On a helix near the end of this target's chain sits a tryptophan, a broad aromatic surface beside acidic neighbors. Around it lie strands and loops offering a tyrosine, arginines, a glycine and stretches of exposed backbone. The target is a HotDog ACOT-type domain-containing protein from Eubacteriales, and the binder is a nanobody. Every structure here is modelled, and when I say a mutation helps or hurts binding, I am reporting a calculation, not an experiment.

The target sequence: MKTYRSTHLIKPEDLNHHQNLYAGRGIEWMVEAAFVAAALTHGDSSGLLYRNTHQFSFNKSVEPGEIVSYYSTVVRAGRTSLTVRAALIAEQSGELRAEGYVTFVTVKSHTHELVAHGLELDEAVSQEEQAWRDKAERFFTG

The starting nanobody, the first baseline: QVQLVESGGGLVQVGGSLRLSCVVSGSITRLEFIGWYRQAPGKRREMVADILNDDSIIYAGSVKGRFTISRDNAKKTSYLQMNNVKPEDTGVYYCRLIHGANVWGQGTQVTVSS

The predicted pose of the binder on its target:
């Protein structure tokens, strides 16, 4: 599946009391990045609704002046749902800072009735991608 | 499993040139978000050059105009052409691929001598 990139400069208004990226802001950017990936993969942004954030892990703090990007990829396609894995990377160092999984449902835009999207995942290009797909599947089967 | 192997590092004189290669192995068909980072002794790892999925290229200011990144998807290889090298270019050069997550090579040493 295609990976999408959303880039942010860390500014003073993005910081908590510890001078690190506010976790609420990090989650906000994750959900937005994940929505963009789902919408571009689906082809219709008006037919998607946020359903669930399954996990969010903030692995390392993000400091002022860092440039960070979410790299987001669809990793599960249910009948009426798409799940996106989003990874926050510090662009200057290349370090992974955060990671999360977000599910959207496909709907008719005015009624919000669930509708099948008809998408299927391509072949996983690595064992690492297959592991993310397996993890996403476990959110629905366990 | 996707793996990255850098080569072409070594000793080079100030003002000289060096070409680094990064060969990607595994069942990957396209090198999106492939780039080069470097780490000098006692310093943080820093971005040198990056190719995005729309084929646009980003260079660090310190190397712009001297270094050129390229990619050959058929050979699953990225190249870093280093021209007019300076002492501050000394360090370990890492290839990085983003395919969902970061994938790093083991690095190749570049040493610039006067």
């Amino acid at each position: 599946m295609k990976t999408y990139r959303s880039t942010h400069l860390i500014k003073p208004e993005d910081l908590n009391h510890h001078q690190n990226l506010y976790a609420g802001r990090g989650i906000e950017w994750m959900v937005e990045a994940a929505f963009v990936a789902a919408a571009l993969t689906h082809g219709d942004s008006s037919g998607l609704l946020y359903r669930n954030t399954h996990q969010f892990s903030f692995n390392k703090s993000v400091e002022p002046g860092e440039i960070v990007s979410y790299y987001s990829t669809v990793v599960r396609a249910g009948r009426t749902s798409l799940t996106v894995r989003a990874a926050l990377i510090a662009e200057q160092s290349g370090e992974l800072r955060a990671e999360g999984y977000v599910t959207f449902v496909t709907v008719k835009s005015h009624t919000h009735e669930l509708v099948a999207h008809g998408l299927e995942l391509d072949e996983a290009v690595s064992q690492e991608e297959q592991a993310w797909r397996d993890k996403a599947e476990r959110f629905f089967t366990g | 499993q996707v793996q990255l192997v850098e080569s072409g590092g070594g000793l080079v004189q100030v003002g000289g040139s060096l070409r680094l290669s990064c060969v990607v192995s595994g069942s990957i068909t396209r090198l999106e978000f492939i780039g080069w980072y470097r780490q000098a002794p006692g310093k943080r790892r820093e971005m040198v050059a990056d190719i995005l999925n729309d084929d646009s290229i980003i260079y660090a200011g310190s190397v712009k105009g001297r270094f050129t990144i390229s990619r050959d998807n058929a050979k699953k290889t990225s190249y870093l052409q280093m021209n007019n090298v300076k002492p501050e270019d000394t360090g370990v050069y890492y290839c990085r691929l983003i395919h969902g997550a970061n994938v790093w090579g083991q690095g190749t040493q570049v040493t610039v001598s006067s």

Numbering simply counts along each chain, so it is not a standard antibody scheme. The tryptophan is Trp132 of the target. In the starting model, the binder's Phe33 and Ile98 rest against target Tyr71, Asn53 reaches the backbone of target Thr3, and Tyr37 and Met47 line the loop from Glu91 to Gly94. We change the binder only, always starting from the baseline. Try guessing each outcome as the mutation appears.

The first design makes one mutation in CDR3, Ala101→Ser. The alanine only grazes target Arg85, Glu128 and Trp132. Predicted binding is reduced, so the baseline stays. Ser101 actually sits more firmly against Trp132, so the contacts do not explain the loss; perhaps a polar hydroxyl is a poor match for that aromatic surface.

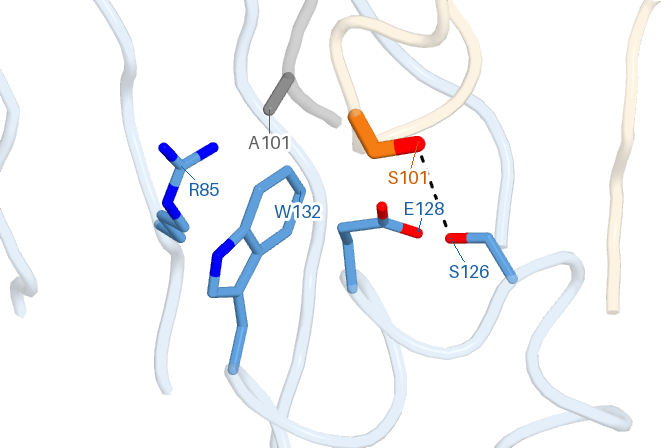
Ala101→Ser near target Arg85, Ser126, Glu128 and Trp132, with the old side chain gray, the new one orange and the target's residues blue. Only one of the repeated predictions is pictured each time, with dashes for its possible hydrogen bonds; the text counts only contacts that most of the models share.

Next come three mutations together: Ser27→Arg and Ile28→Thr in CDR1, and Asp50→Tyr in CDR2. Ser27 lightly meets target Val125 and Ser126, Ile28 lies against Val125, and Asp50 sits near target Glu91, negative beside negative. The design falls far behind in the prediction, and the baseline is kept. The model gives no reliable placement for the new side chains, so we cannot say which mutation does the damage.

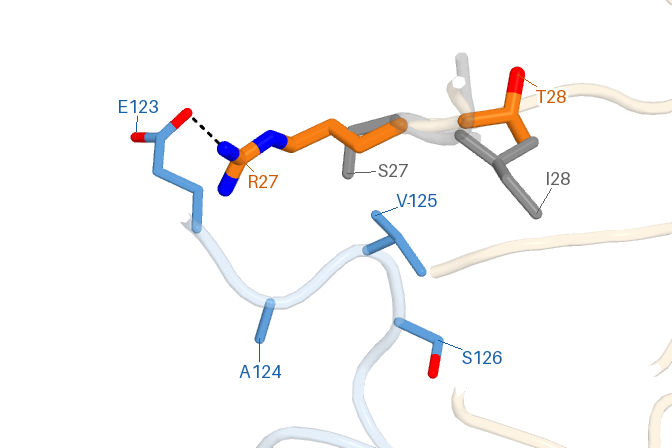
Ser27→Arg and Ile28→Thr beside target Glu123, Ala124, Val125 and Ser126.

Another triple design follows: Ile28→Tyr, Phe33→Tyr and Asn53→Thr. Ile28 covers target Val125, Phe33 nestles among target Thr3, Arg5 and Tyr71, and the Asn53 side chain hydrogen-bonds to the backbone of Thr3. Together the mutations are predicted to impair binding severely, and we return to the baseline. Again the pose is too uncertain to read. One possible factor is the hydroxyl that Phe33→Tyr adds to a greasy contact, but nothing here isolates it.

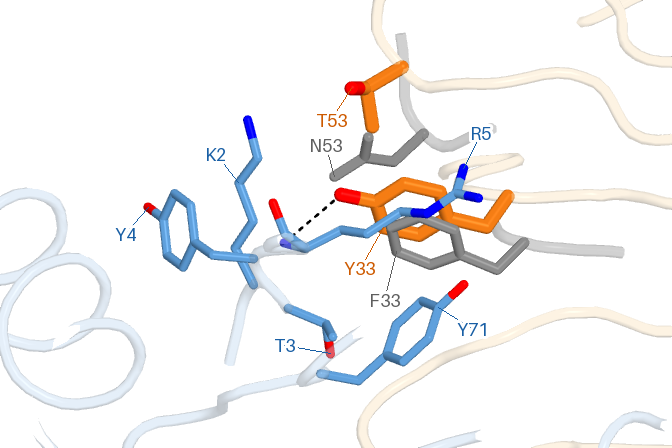
Phe33→Tyr and Asn53→Thr near target Lys2, Thr3, Tyr4, Arg5 and Tyr71.

Now a single, tiny mutation in CDR3: Gly100→Ala. The backbone of Gly100 hydrogen-bonds to target Arg85. Predicted binding drops sharply, and the baseline does not move. The model no longer places the loop with confidence. Glycine is the most flexible residue, so even one added methyl may disturb this backbone while offering little new surface in return.

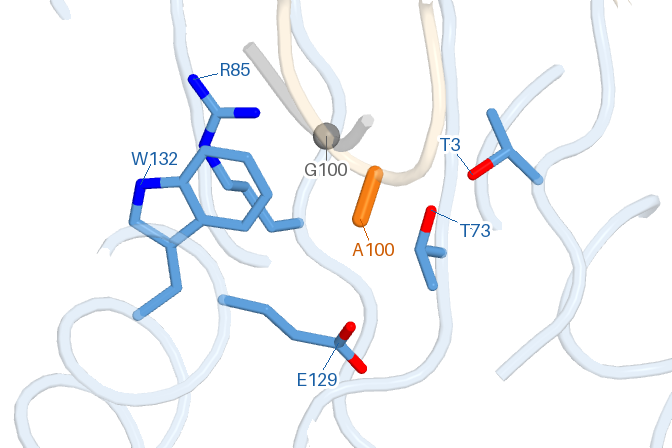
Gly100→Ala near target Thr3, Thr73, Arg85, Glu129 and Trp132.

The next design combines Glu32→Leu, Ile98→Tyr and Val103→Thr. Glu32 brushes target Thr3, Ile98 covers Tyr71, and Val103 has no lasting contact with the target. The combination comes out far behind in the prediction, leaving the baseline as it was. With no dependable new contacts, the cause stays open; the larger, more polar tyrosine at 98 may fit badly, but it is one change of three.

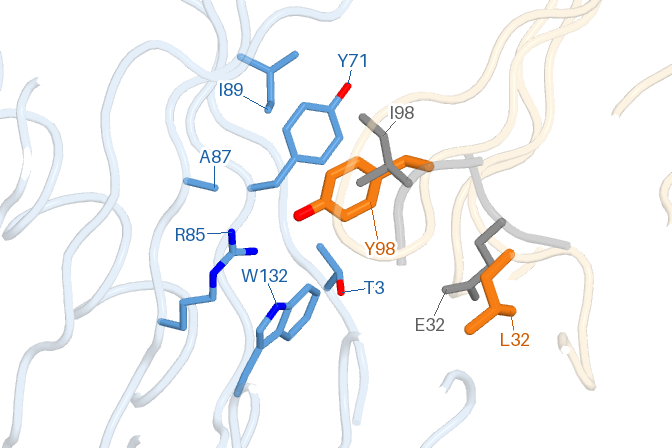
Ile98→Tyr and Glu32→Leu near target Thr3, Tyr71, Arg85, Ala87, Ile89 and Trp132.

Position 98 returns alone, as Ile98→Pro. The isoleucine is the one lying on target Tyr71. This too is predicted to impair binding by a wide margin, and it is not carried forward. No trustworthy pose remains. Proline is rigid, so it probably restricts a loop that isoleucine lets settle.

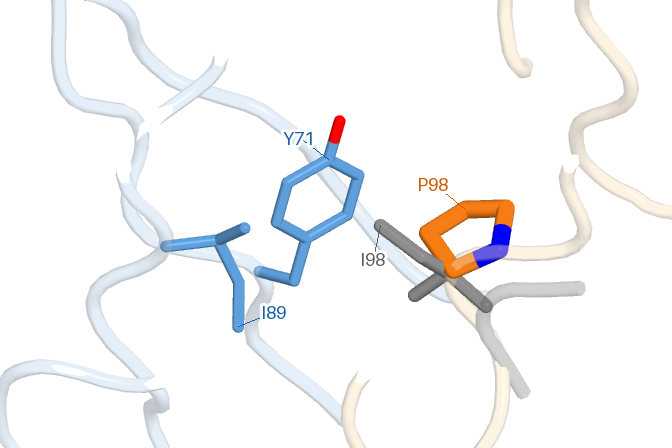
Ile98→Pro beside target Tyr71 and Ile89.

Phe33 also gets a test of its own, Phe33→Met. Its ring touches target Thr3, Arg5 and Tyr71. Predicted binding is greatly reduced; the baseline holds. The new methionine cannot be placed reliably. It is still greasy, but it has no aromatic ring to set against Tyr71, which is a likely part of the loss.

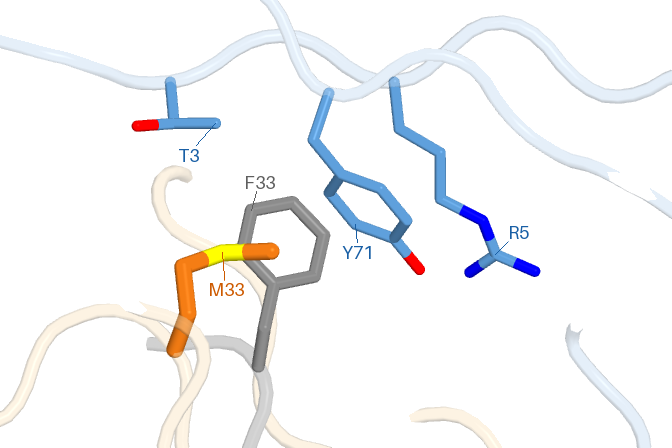
Phe33→Met near target Thr3, Arg5 and Tyr71.

In CDR2, consider Asn53→Ser, which alters the side chain that hydrogen-bonds to the backbone of target Thr3. The design comes out behind in the prediction, though not drastically, and is set aside. Ser53 keeps no stable contact with the target. Serine is shorter than asparagine and probably falls short of that backbone. A new salt bridge between binder Arg96 and target Glu91 does not make up the difference.

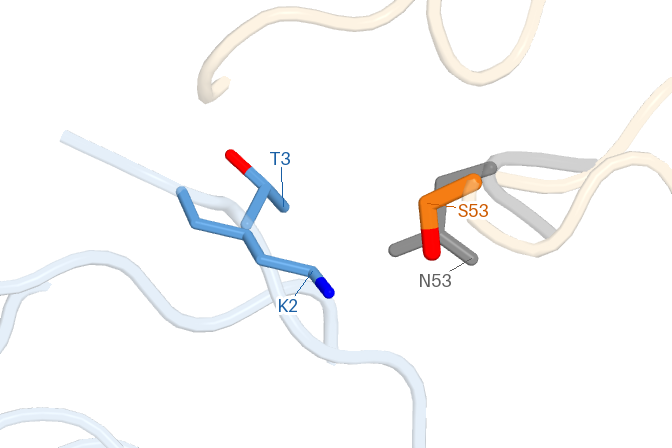
Asn53→Ser beside target Lys2 and Thr3.

Three mutations now arrive together: Asp50→Asn, Leu52→Phe and Gly100→Ile. Asp50 faces target Glu91 with like charge, Leu52 rests on target Arg5, and the Gly100 backbone bonds to Arg85. Predicted binding is improved, and this design becomes the baseline. Asn50 is neutral beside Glu91, Phe52 still covers Arg5, and Ile100 settles on target Glu128 and Trp132. The binder's Val2 and Ser27 gain backbone hydrogen bonds to Glu128 and Gln127, while Tyr37 and Arg45 lose theirs. Added greasy surface and one less charge clash may both help, but the shares cannot be separated.

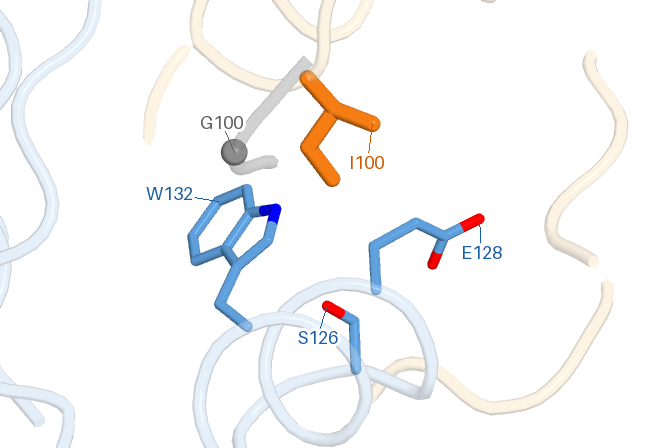
Gly100→Ile near target Ser126, Glu128 and Trp132, with the old binder laid onto the new pose.

From this new baseline we try Arg96→Leu. The arginine side chain hydrogen-bonds to the backbone of target Gly94. Binding is predicted to improve by a large margin, and the leucine is carried forward. Leu96 gives up that bond and lies directly against Gly94, while neighboring Asn102 now meets target Leu96. A likely reason is that a greasy side chain suits this spot better than a charged one, which pays a price when it is buried.

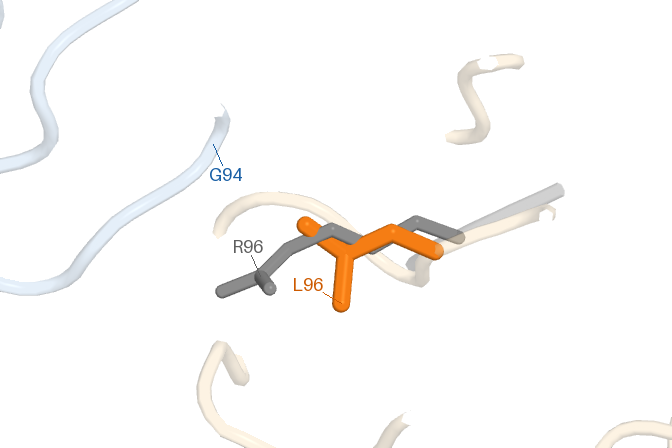
Arg96→Leu beside target Gly94.

Asn102 itself is next, as Asn102→Phe. In the current baseline, the asparagine rests on target Leu96. Predicted binding falls steeply, and the baseline remains. Phe102 still touches Leu96, so the listed contact does not explain the result; the ring's bulk may simply be too much for this place.

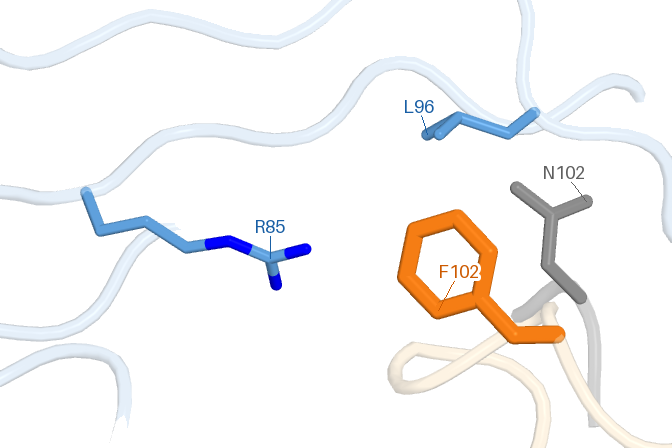
Asn102→Phe near target Arg85 and Leu96.

The following design carries Phe52→Leu, His99→Pro and Ala101→Ser. Phe52 covers target Arg5, His99 lies on Tyr71 and Trp132 while its backbone bonds to Arg85, and Ala101 skims Ile89, Gly94 and Leu96. The set is predicted to impair binding, so none of it is kept. Leu52 still covers Arg5, but Pro99 holds only Tyr71. Losing the Trp132 contact and the bond to Arg85 is a plausible cause, though the three mutations are not separated.

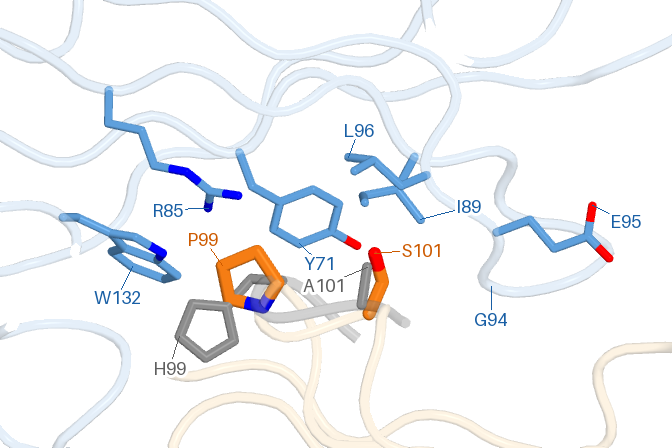
His99→Pro and Ala101→Ser near target Tyr71, Arg85, Ile89, Gly94, Glu95, Leu96 and Trp132.

Phe33→Met comes back, now with Phe52→Leu and Ile58→Phe. Phe33 touches target Thr3 and Tyr71, Phe52 covers Arg5, and Ile58 just grazes Arg5. Predicted binding is reduced, and the baseline stands. This time the pose survives and all three positions keep the same target neighbors, so the contacts say little. Two aromatic rings have been traded away, which may weaken the fit.

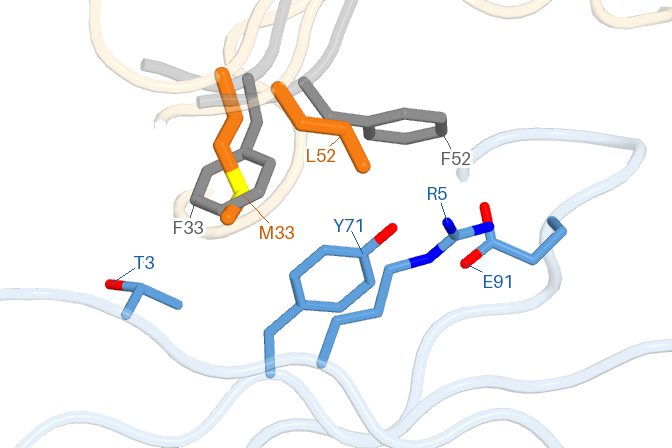
Phe33→Met and Phe52→Leu near target Thr3, Arg5, Tyr71 and Glu91.

Another combination joins Phe52→Leu, Leu96→Arg and Ile100→Ala. Phe52 sits on target Arg5, Leu96 on Gly94, and Ile100 on Glu128 and Trp132. The design lands far behind in the prediction, and the baseline is unchanged. Arg96 recovers its side-chain bond to the Gly94 backbone, yet Ala100 now only skims Glu128 and Trp132. Lost greasy surface at 96 and 100 is a reasonable suspect, without a verdict on either alone.

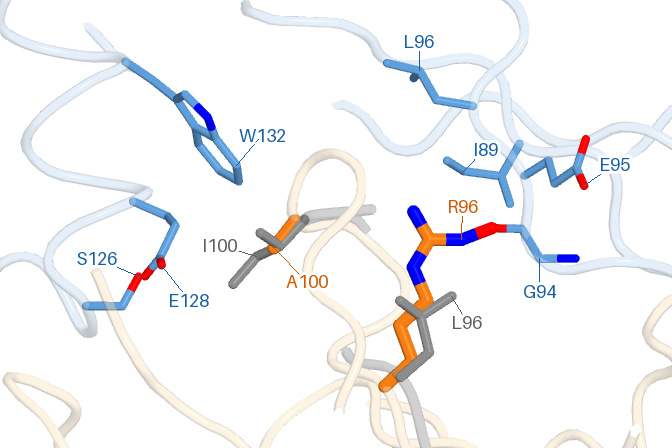
Ile100→Ala and Leu96→Arg near target Ile89, Gly94, Glu95, Leu96, Ser126, Glu128 and Trp132.

The last design has Thr29→Glu, Arg30→Leu and Ile100→His. Thr29 hydrogen-bonds to the backbone of target Val125 through both its backbone and its side chain, Arg30 lies on Val125, and Ile100 covers Glu128 and Trp132. Predicted binding is strongly reduced, so the baseline is final. Glu29 loses both bonds, Leu30 has no stable contact, and His100 bonds to Ser126 and touches Glu128 but leaves Trp132. The new polar contact apparently does not repay those losses, whichever matters most.

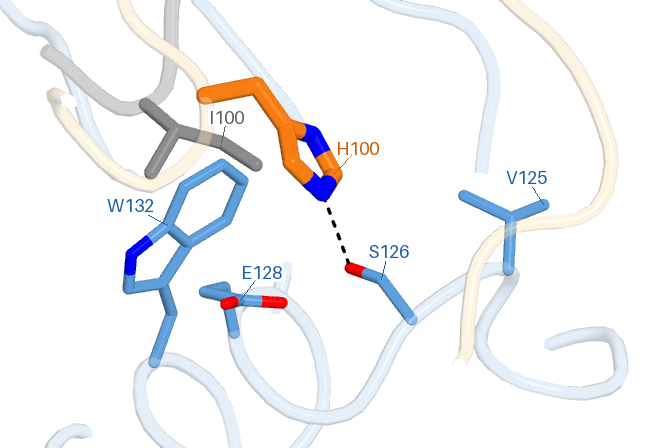
Ile100→His near target Val125, Ser126, Glu128 and Trp132.

So the best design is the one that gained Arg96→Leu on top of Asp50→Asn, Leu52→Phe and Gly100→Ile. Its predicted binding is far better than the start's.

The final sequence: QVQLVESGGGLVQVGGSLRLSCVVSGSITRLEFIGWYRQAPGKRREMVANIFNDDSIIYAGSVKGRFTISRDNAKKTSYLQMNNVKPEDTGVYYCLLIHIANVWGQGTQVTVSS

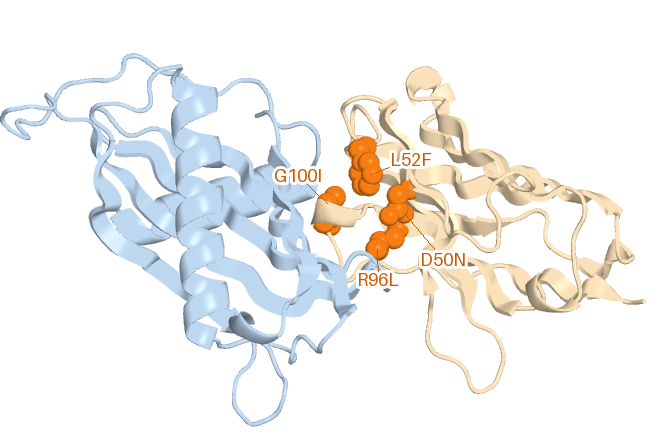
The whole final complex, target pale blue and binder pale orange, with the side chains that differ from the start as orange spheres.

What does this target want from a binder? The predictions favor a greasy side chain at 96, against target Gly94; this is the clearest lesson, because Arg96→Leu was tested alone. They favor phenylalanine at 33 by target Thr3 and Tyr71, isoleucine at 98 on Tyr71, and asparagine at 53, long enough to reach the Thr3 backbone. At 102 they favor asparagine over a bulky ring.

At 100, isoleucine covering Glu128 and Trp132 belongs to the best design, while alanine and histidine appear only in designs that fall behind. Its own share remains uncertain, as do those of asparagine at 50 and phenylalanine at 52. Keeping His99 and Thr29, with their hydrogen bonds to Arg85 and Val125, also looks prudent, though each was changed only in company.

What the predictions advise against is proline at 98, serine at 101, and trading a well-placed greasy contact for a polar one. And a contact that survives on paper is no guarantee: Phe102 kept its neighbor and still fell far behind.